# Mutating a minibinder against an ABM domain-containing protein from Vanrija

Target, the Vanrija ABM domain-containing protein: MVWVTAAARQPPSPTHTMVFALVASFRAVDAAAAERIVDLLGKVRNFALSADEPGTLVYNPARKAADSLDFVVYEEYVDQAALGAHVTSTQFKTLEGEADKLFVGGKEGLKIEYVNRF

Starting binder: SKFSLIYRIVSRLVEEAKKGNLDIDEAIDTVNVILRKLEGEDDEDEEEQKELIRMLYELLRELEELRERQQ

Structure prediction before any mutation:
Amino acid sequence: MVWVTAAARQPPSPTHTMVFALVASFRAVDAAAAERIVDLLGKVRNFALSADEPGTLVYNPARKAADSLDFVVYEEYVDQAALGAHVTSTQFKTLEGEADKLFVGGKEGLKIEYVNRF
Amino acid sequence: SKFSLIYRIVSRLVEEAKKGNLDIDEAIDTVNVILRKLEGEDDEDEEEQKELIRMLYELLRELEELRERQQ
Repeated sequence: MVWVTAAARQPPSPTHTMVFALVASFRAVDAAAAERIVDLLGKVRNFALSADEPGTLVYNPARKAADSLDFVVYEEYVDQAALGAHVTSTQFKTLEGEADKLFVGGKEGLKIEYVNRF
Repeated sequence: SKFSLIYRIVSRLVEEAKKGNLDIDEAIDTVNVILRKLEGEDDEDEEEQKELIRMLYELLRELEELRERQQ
């Protein structure tokens, strides 16, 4: 019997180093929370791009508009395990400790989409 | 919410691995990296951290069972 799921996936074209990528999104509860999130995400980004997280390749926080309450973070890692190192960092834990007060929906307001960079 | 951001990130990873959108072996490695970091920390007295660790082991078991079914 032929494996339909195995046959359905197309292999990528000539290989380059594959990265592990994701988009995180969430909404600040108000403008003051948004300013706090900017500060906290700046510290997360600075550490993520430091020599102490060598597996983090890209960490780009952004707002959907300059004064928007809606945030997105585009992230790339050398592999999935490097994401594990990132989410256990002290800077990430500091953000986590405040998320229930800062995010609409608290920690449950965080949305994660794993994506394939092309 | 009772769940940490770590659990939300990892549970979403496991969902995508179950759909075949992410590599199962890499997902298992990711969960193990997180577990080693959490278990190596001196702050293990919190009931919430112990519960997180328990829930992550449940996800790990799901991934390992899925890997065995694909052999």

All structures and outcomes here were computed rather than measured, with each design judged at its predicted binding interface.

## Candidate 1: L5Y+K37R

With L5Y+K37R adopted, the target was predicted to be held far more weakly than by the starting binder, which remained the current lead. In that design, L5 on the binder's first helix nestled among the target's F92, E96, A99, K107 and L110, while K37 on the second helix rested against the target's T88.

The mutant could not be placed reliably on the target, so there were no new contacts to read. Burying a tyrosine hydroxyl in a largely greasy pocket may have been costly, but the blame could not be divided between the two mutations.

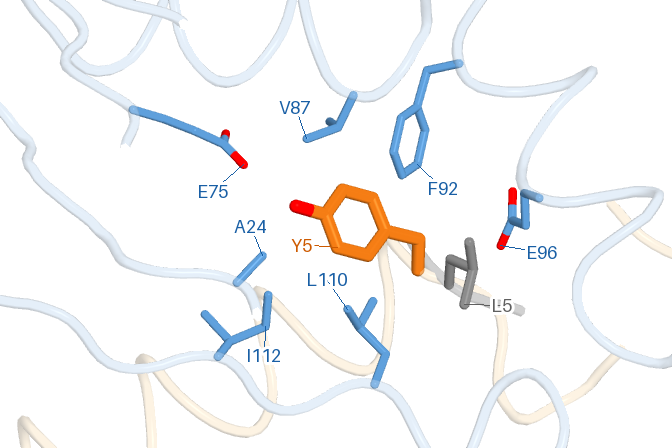
L5Y near the target's F92, E96 and L110, with the old side chain in gray, the new one in orange and target residues in blue. These views use one predicted model apiece and draw its polar contacts as dashes; the text goes by what most predictions agree on, which may be fewer bonds.

## Candidate 2: E41Q

Once E41Q was made, the binder was predicted to bind about equally well, and the lead stayed as it was. E41, in a binder loop, had formed a salt bridge with the target's K93. Glutamine hydrogen-bonded to that lysine and to the backbone of the target's T88. Nearby, the binder's K37 gained the target's A85, and its I34 lost T88. Neutral hydrogen bonds seemed an adequate substitute for the charge pair.

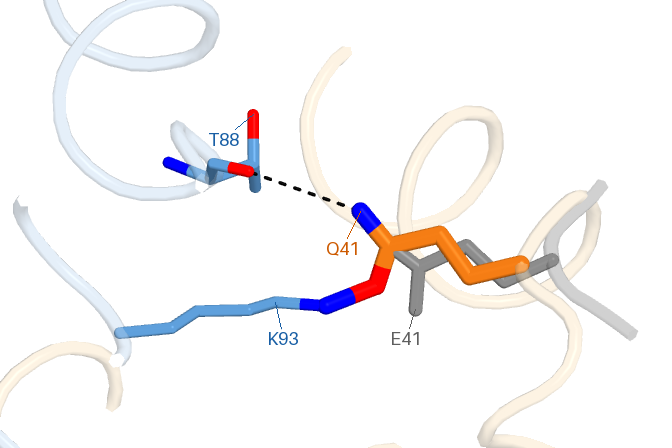
E41Q beside the target's T88 and K93.

## Candidate 3: R12S

R12S left the current lead as the better predicted binder and was dropped. From the first helix, R12 had lain across the target's I112 and Y114, hydrogen-bonded to the backbone of I112 and formed a salt bridge with E113. With serine, the binder's placement became uncertain. Such a short side chain probably could not reach across this target strand to cover its hydrophobic residues.

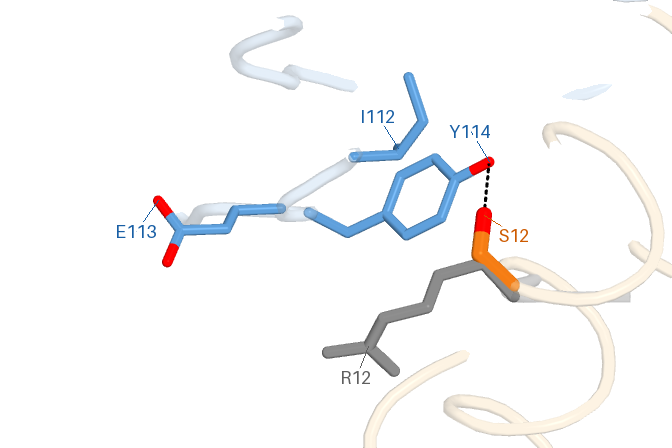
R12S with the target's I112, E113 and Y114.

## Candidate 4: S1H

The S1H variant was expected to bind about as tightly as the current lead and was not kept. Neither serine nor histidine at the binder's N-terminus made lasting contact with the target. Small shifts elsewhere had little net effect: the binder's K37 gained the target's A85, while T30 lost its hydrogen bond to the target's A81 backbone and I34 lost T88.

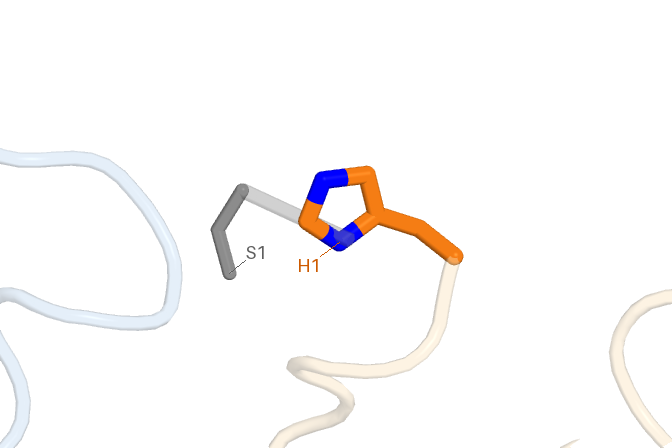
S1H, with the old binder laid onto the new pose and no target residue near enough to draw.

## Candidate 5: R12K

Next to the current lead, the R12K variant bound better in the prediction, and it became the new lead. Lysine still lay against the target's I112 and Y114, but it lacked arginine's backbone hydrogen bond and the salt bridge to E113.

Those losses do not explain an improvement. Taken with the serine result, though, they suggest that a long side chain covering I112 and Y114 mattered more than arginine's particular polar contacts.

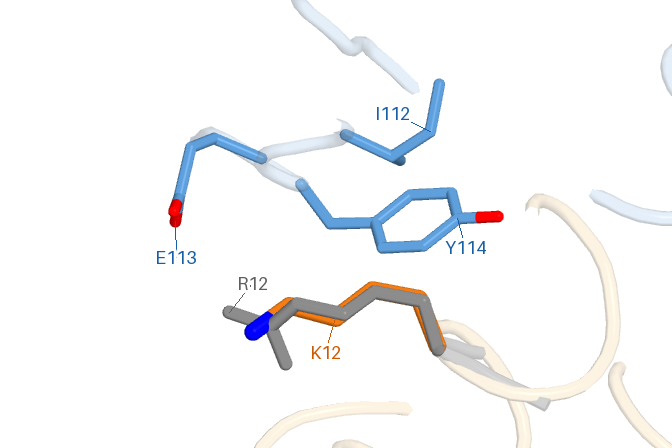
R12K against the target's I112, E113 and Y114.

## Candidate 6: E41Q

When the R12K binder underwent E41Q, its complex was predicted to form about as readily, so glutamate stayed. The salt bridge to the target's K93 again became a hydrogen bond, this time without the bond to T88. A neutral polar partner for that lysine appeared to be enough.

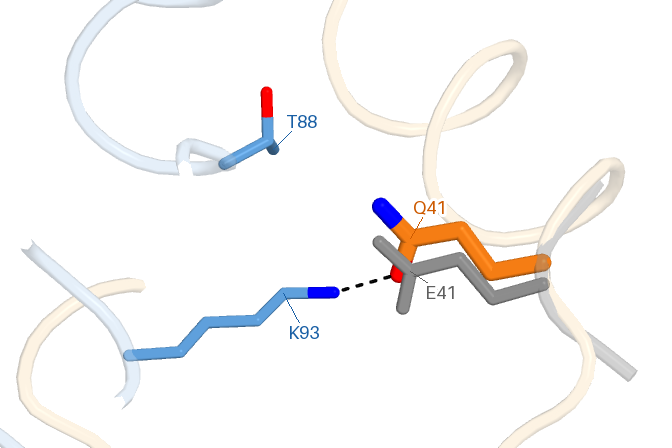
E41Q near the target's T88 and K93.

## Candidate 7: L13V

With L13V in place, the modelled hold on the target was weaker, and the mutation was discarded. L13, on the first helix, had touched the target's F20, Q80 and Y114, whereas valine reached only Y114. Valine is shorter, branches close to the backbone and is less at home in a helix. Lost reach was the likeliest cause.

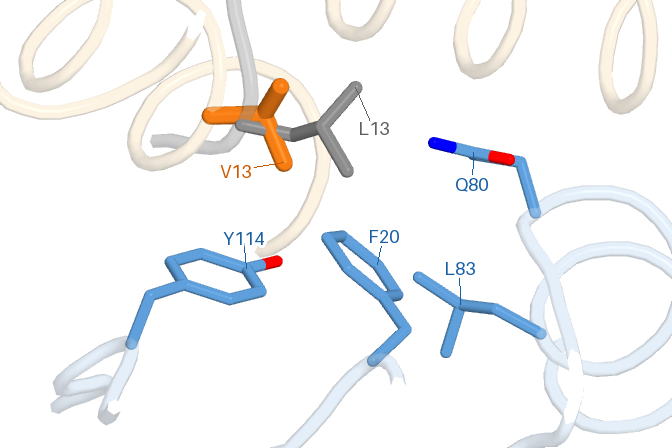
L13V among the target's F20, Q80, L83 and Y114.

## Candidate 8: L22F

Making L22F gave a binder predicted to bind about equally well, and leucine was retained. In the lead, this loop residue leaned on the target's F20 and Y114. Phenylalanine kept only F20.

Elsewhere, the binder's K37 gained the target's A85, R8 lost its hydrogen bond to the target's K107 backbone, and the binder's L13 and A27 lost their contacts with Q80. The larger hydrophobic group seemed to be tolerated without offering any advantage.

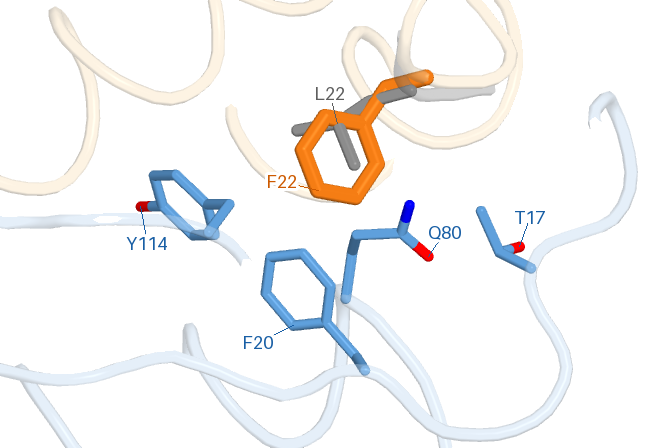
L22F with the target's T17, F20, Q80 and Y114.

## Candidate 9: T30S

T30S roughly matched the current lead as a predicted binder and was not carried forward. T30, on the second helix, had rested on the target's Q80 and hydrogen-bonded to the backbones of Q80 and A81. Serine preserved the contacts with Q80 but lost the bond to A81. The hydroxyl shared by both residues may have been the useful part, with threonine's methyl adding little.

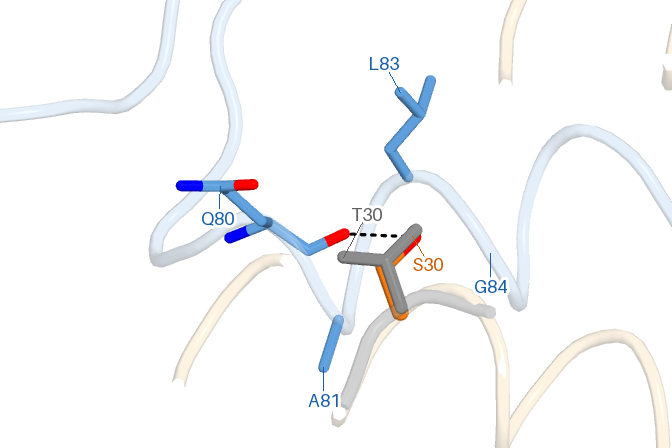
T30S beside the target's Q80, A81, L83 and G84.

## Candidate 10: L22E

Compared with the current lead, the L22E variant was expected to bind more weakly, and it was set aside. Glutamate gave up leucine's contacts with the target's F20 and Y114 and hydrogen-bonded to Q80 instead, while the binder's K37 picked up the target's A85. Since phenylalanine had been tolerated here, the likely problem was replacing hydrophobic cover on an aromatic patch with a charged group that prefers water.

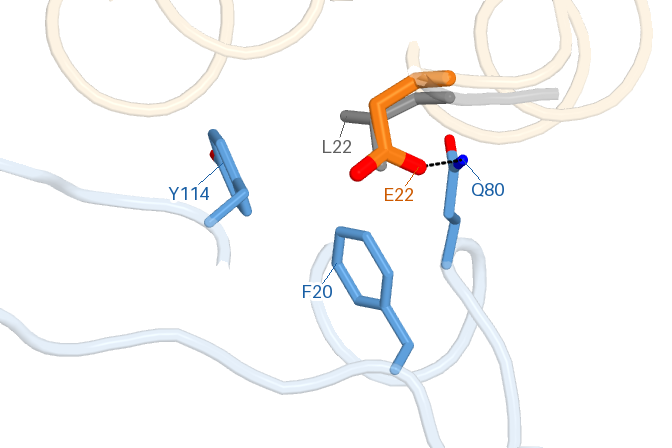
L22E near the target's F20, Q80 and Y114.

## Candidate 11: L5F+L13M

Next to the current lead, L5F+L13M was predicted to bind better, and both mutations were carried forward. F5 kept all of leucine's neighbors in the target pocket, namely F92, E96, A99, F103, K107 and L110, and also reached L95. The hydrogen bond from its backbone to E96 survived. M13 retained the target's F20 and Y114 but not Q80.

The rest of the binder adjusted too. K12 formed a salt bridge with the target's E113, V33 met A81 and K37 met A85, while I9 lost the target's L83 and L110, and A27 lost its backbone hydrogen bond to Q80. A nonpolar ring filling the pocket more completely is a plausible explanation, but neither mutation was tested alone.

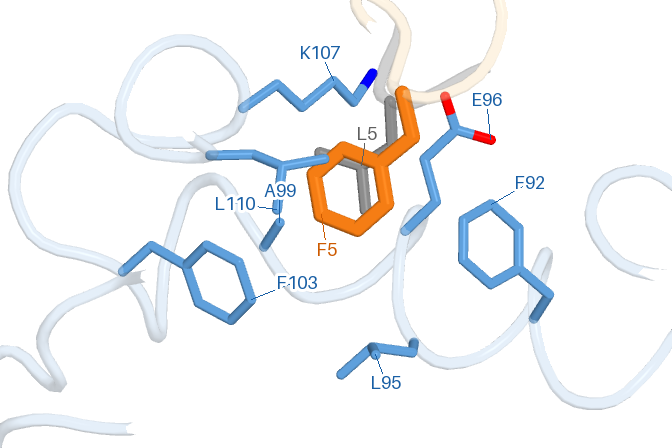
L5F among the target's F92, L95, E96, A99, F103, K107 and L110.

## Candidate 12: F5R

After F5R, the complex was predicted to form less readily, so phenylalanine stayed. The binder moved to a different pose, in which R5 formed a salt bridge with the target's D79 and made none of F5's pocket contacts. A pocket lined by F92, L95, F103 and L110 offers a buried charge little compensation, which probably explains the move.

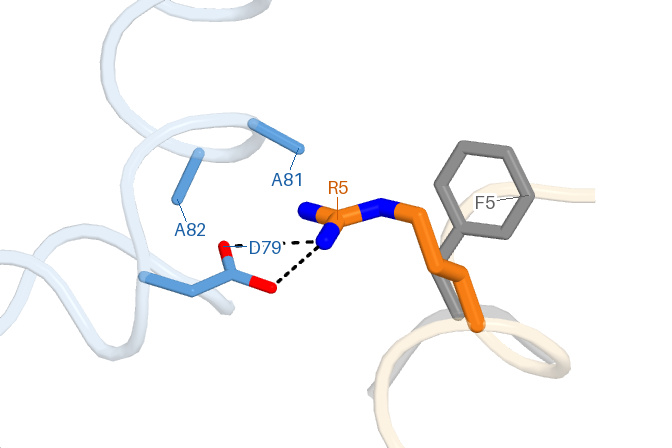
F5R near the target's D79, A81 and A82, with the old binder laid onto the new pose.

## Candidate 13: A27S

With A27S adopted, the target was held more tightly in the prediction, and this variant took over as the lead. A27, on the second helix, had no consistent target contact in the preceding lead. Serine hydrogen-bonded to the target's Q80. One turn along the helix, the binder's T30 settled against the target's A81 and regained its bond to that backbone, while V33 lost A81. A small hydroxyl seemed well suited to engaging the glutamine without crowding the helices.

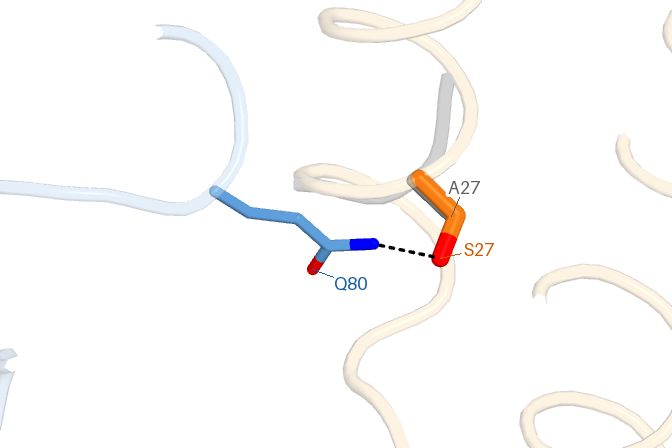
A27S next to the target's Q80.

## Candidate 14: N21K+E41Q

With N21K+E41Q made, predicted binding was about the same, and neither mutation was kept. Binder loop position 21 had no persistent contact with the target as either asparagine or lysine. Q41 once more exchanged the salt bridge to the target's K93 for a hydrogen bond, in line with the earlier neutral results.

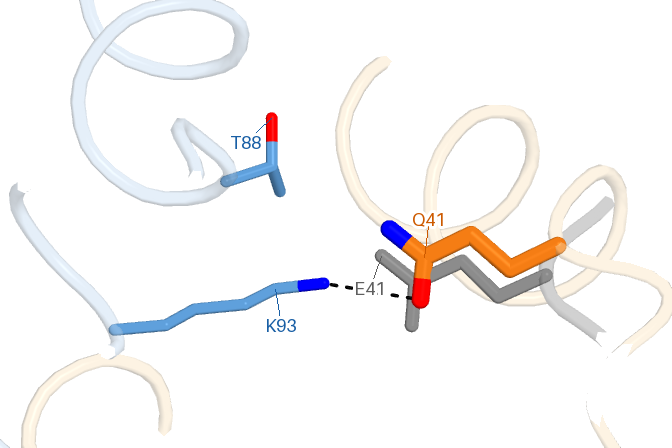
E41Q with the target's T88 and K93.

## Candidate 15: F3D+E16K

F3D+E16K about matched the current lead in predicted binding and did not replace it. F3, near the binder's N-terminus, had touched the target's E108. Aspartate contacted both K107 and E108, but brought its negative charge close to the target's D100. On the first helix, E16 had only grazed the target's Y114, whereas lysine lay against it. Added contact and charge repulsion may have offset each other, or both changes may simply have mattered little.

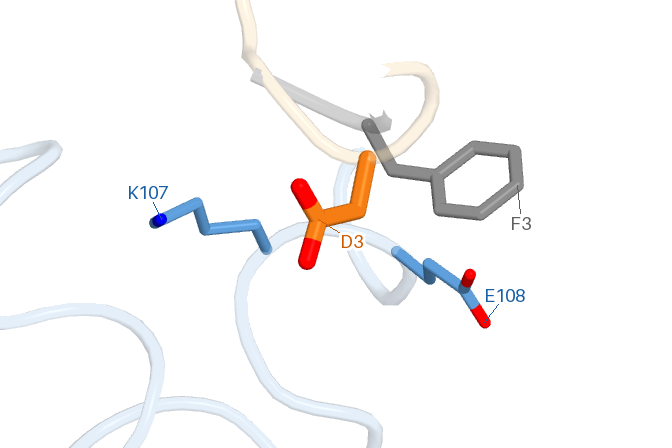
F3D beside the target's K107 and E108.

## Candidate 16: L66I

The L66I variant was expected to bind about as tightly as the current lead, which stayed unchanged. Position 66 lies on the binder's third helix, and neither residue engaged the target there. A conservative swap away from the interface had little to alter.

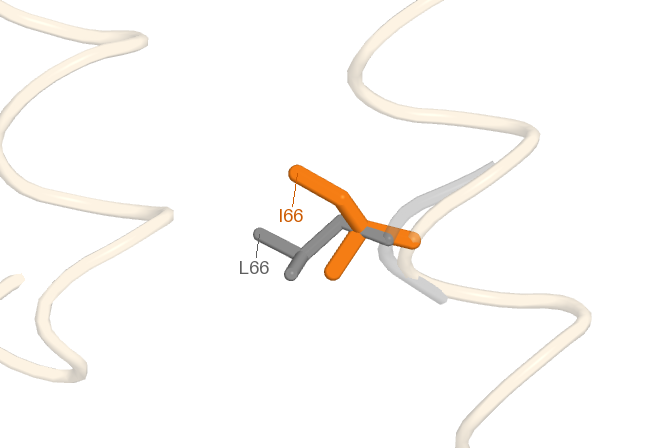
L66I, with no target residue near enough to draw.

## The final design

The best design was candidate 13, carrying L5F+R12K+L13M+A27S. It was predicted to bind far better than the starting binder, with a confidently modelled interface.

Final binder: SKFSFIYRIVSKMVEEAKKGNLDIDESIDTVNVILRKLEGEDDEDEEEQKELIRMLYELLRELEELRERQQ

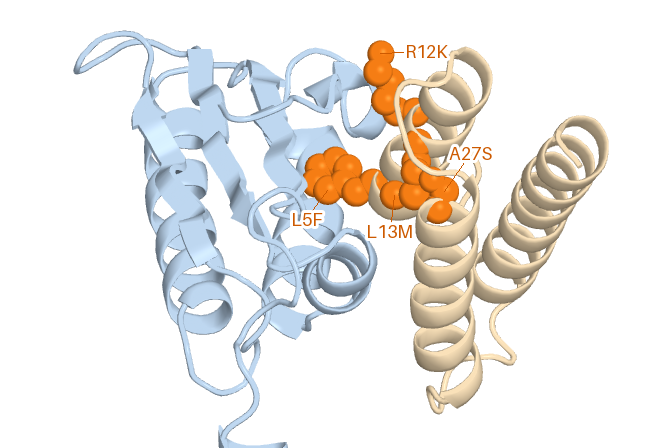
The whole final complex, with the target in pale blue, the binder in pale orange and the side chains that differ from the start as orange spheres.

## What this target wants from a binder

The predictions favor a large nonpolar side chain at binder position 5, filling the pocket around the target's F92, L95, F103 and L110. Phenylalanine served in the best design. Along the same helix, they favor a long side chain at 12, with lysine ahead of arginine, lying over the target's I112 and Y114 near E113. Leucine or methionine at 13 and leucine or phenylalanine at 22 suit the aromatic patch formed by the target's F20 and Y114.

On the second helix, the predictions favor small hydroxyl side chains facing the target's Q80: serine at 27, and threonine or serine at 30. Position 41 can meet the target's K93 with either glutamate or glutamine. The binder's I6, I9, V33 and I34 supplied further hydrophobic contact around the target's G84, V87 and F92, and R8 bonded to the backbone of the target's E108 and L110, though none of these binder residues was varied.

The changes to avoid, by these predictions, are charges at the hydrophobic sites (arginine at 5, glutamate at 22), short side chains where reach is needed (serine at 12, valine at 13), and the combination L5Y+K37R. The swaps tried away from the interface, at 1, 21 and 66, showed no predicted benefit.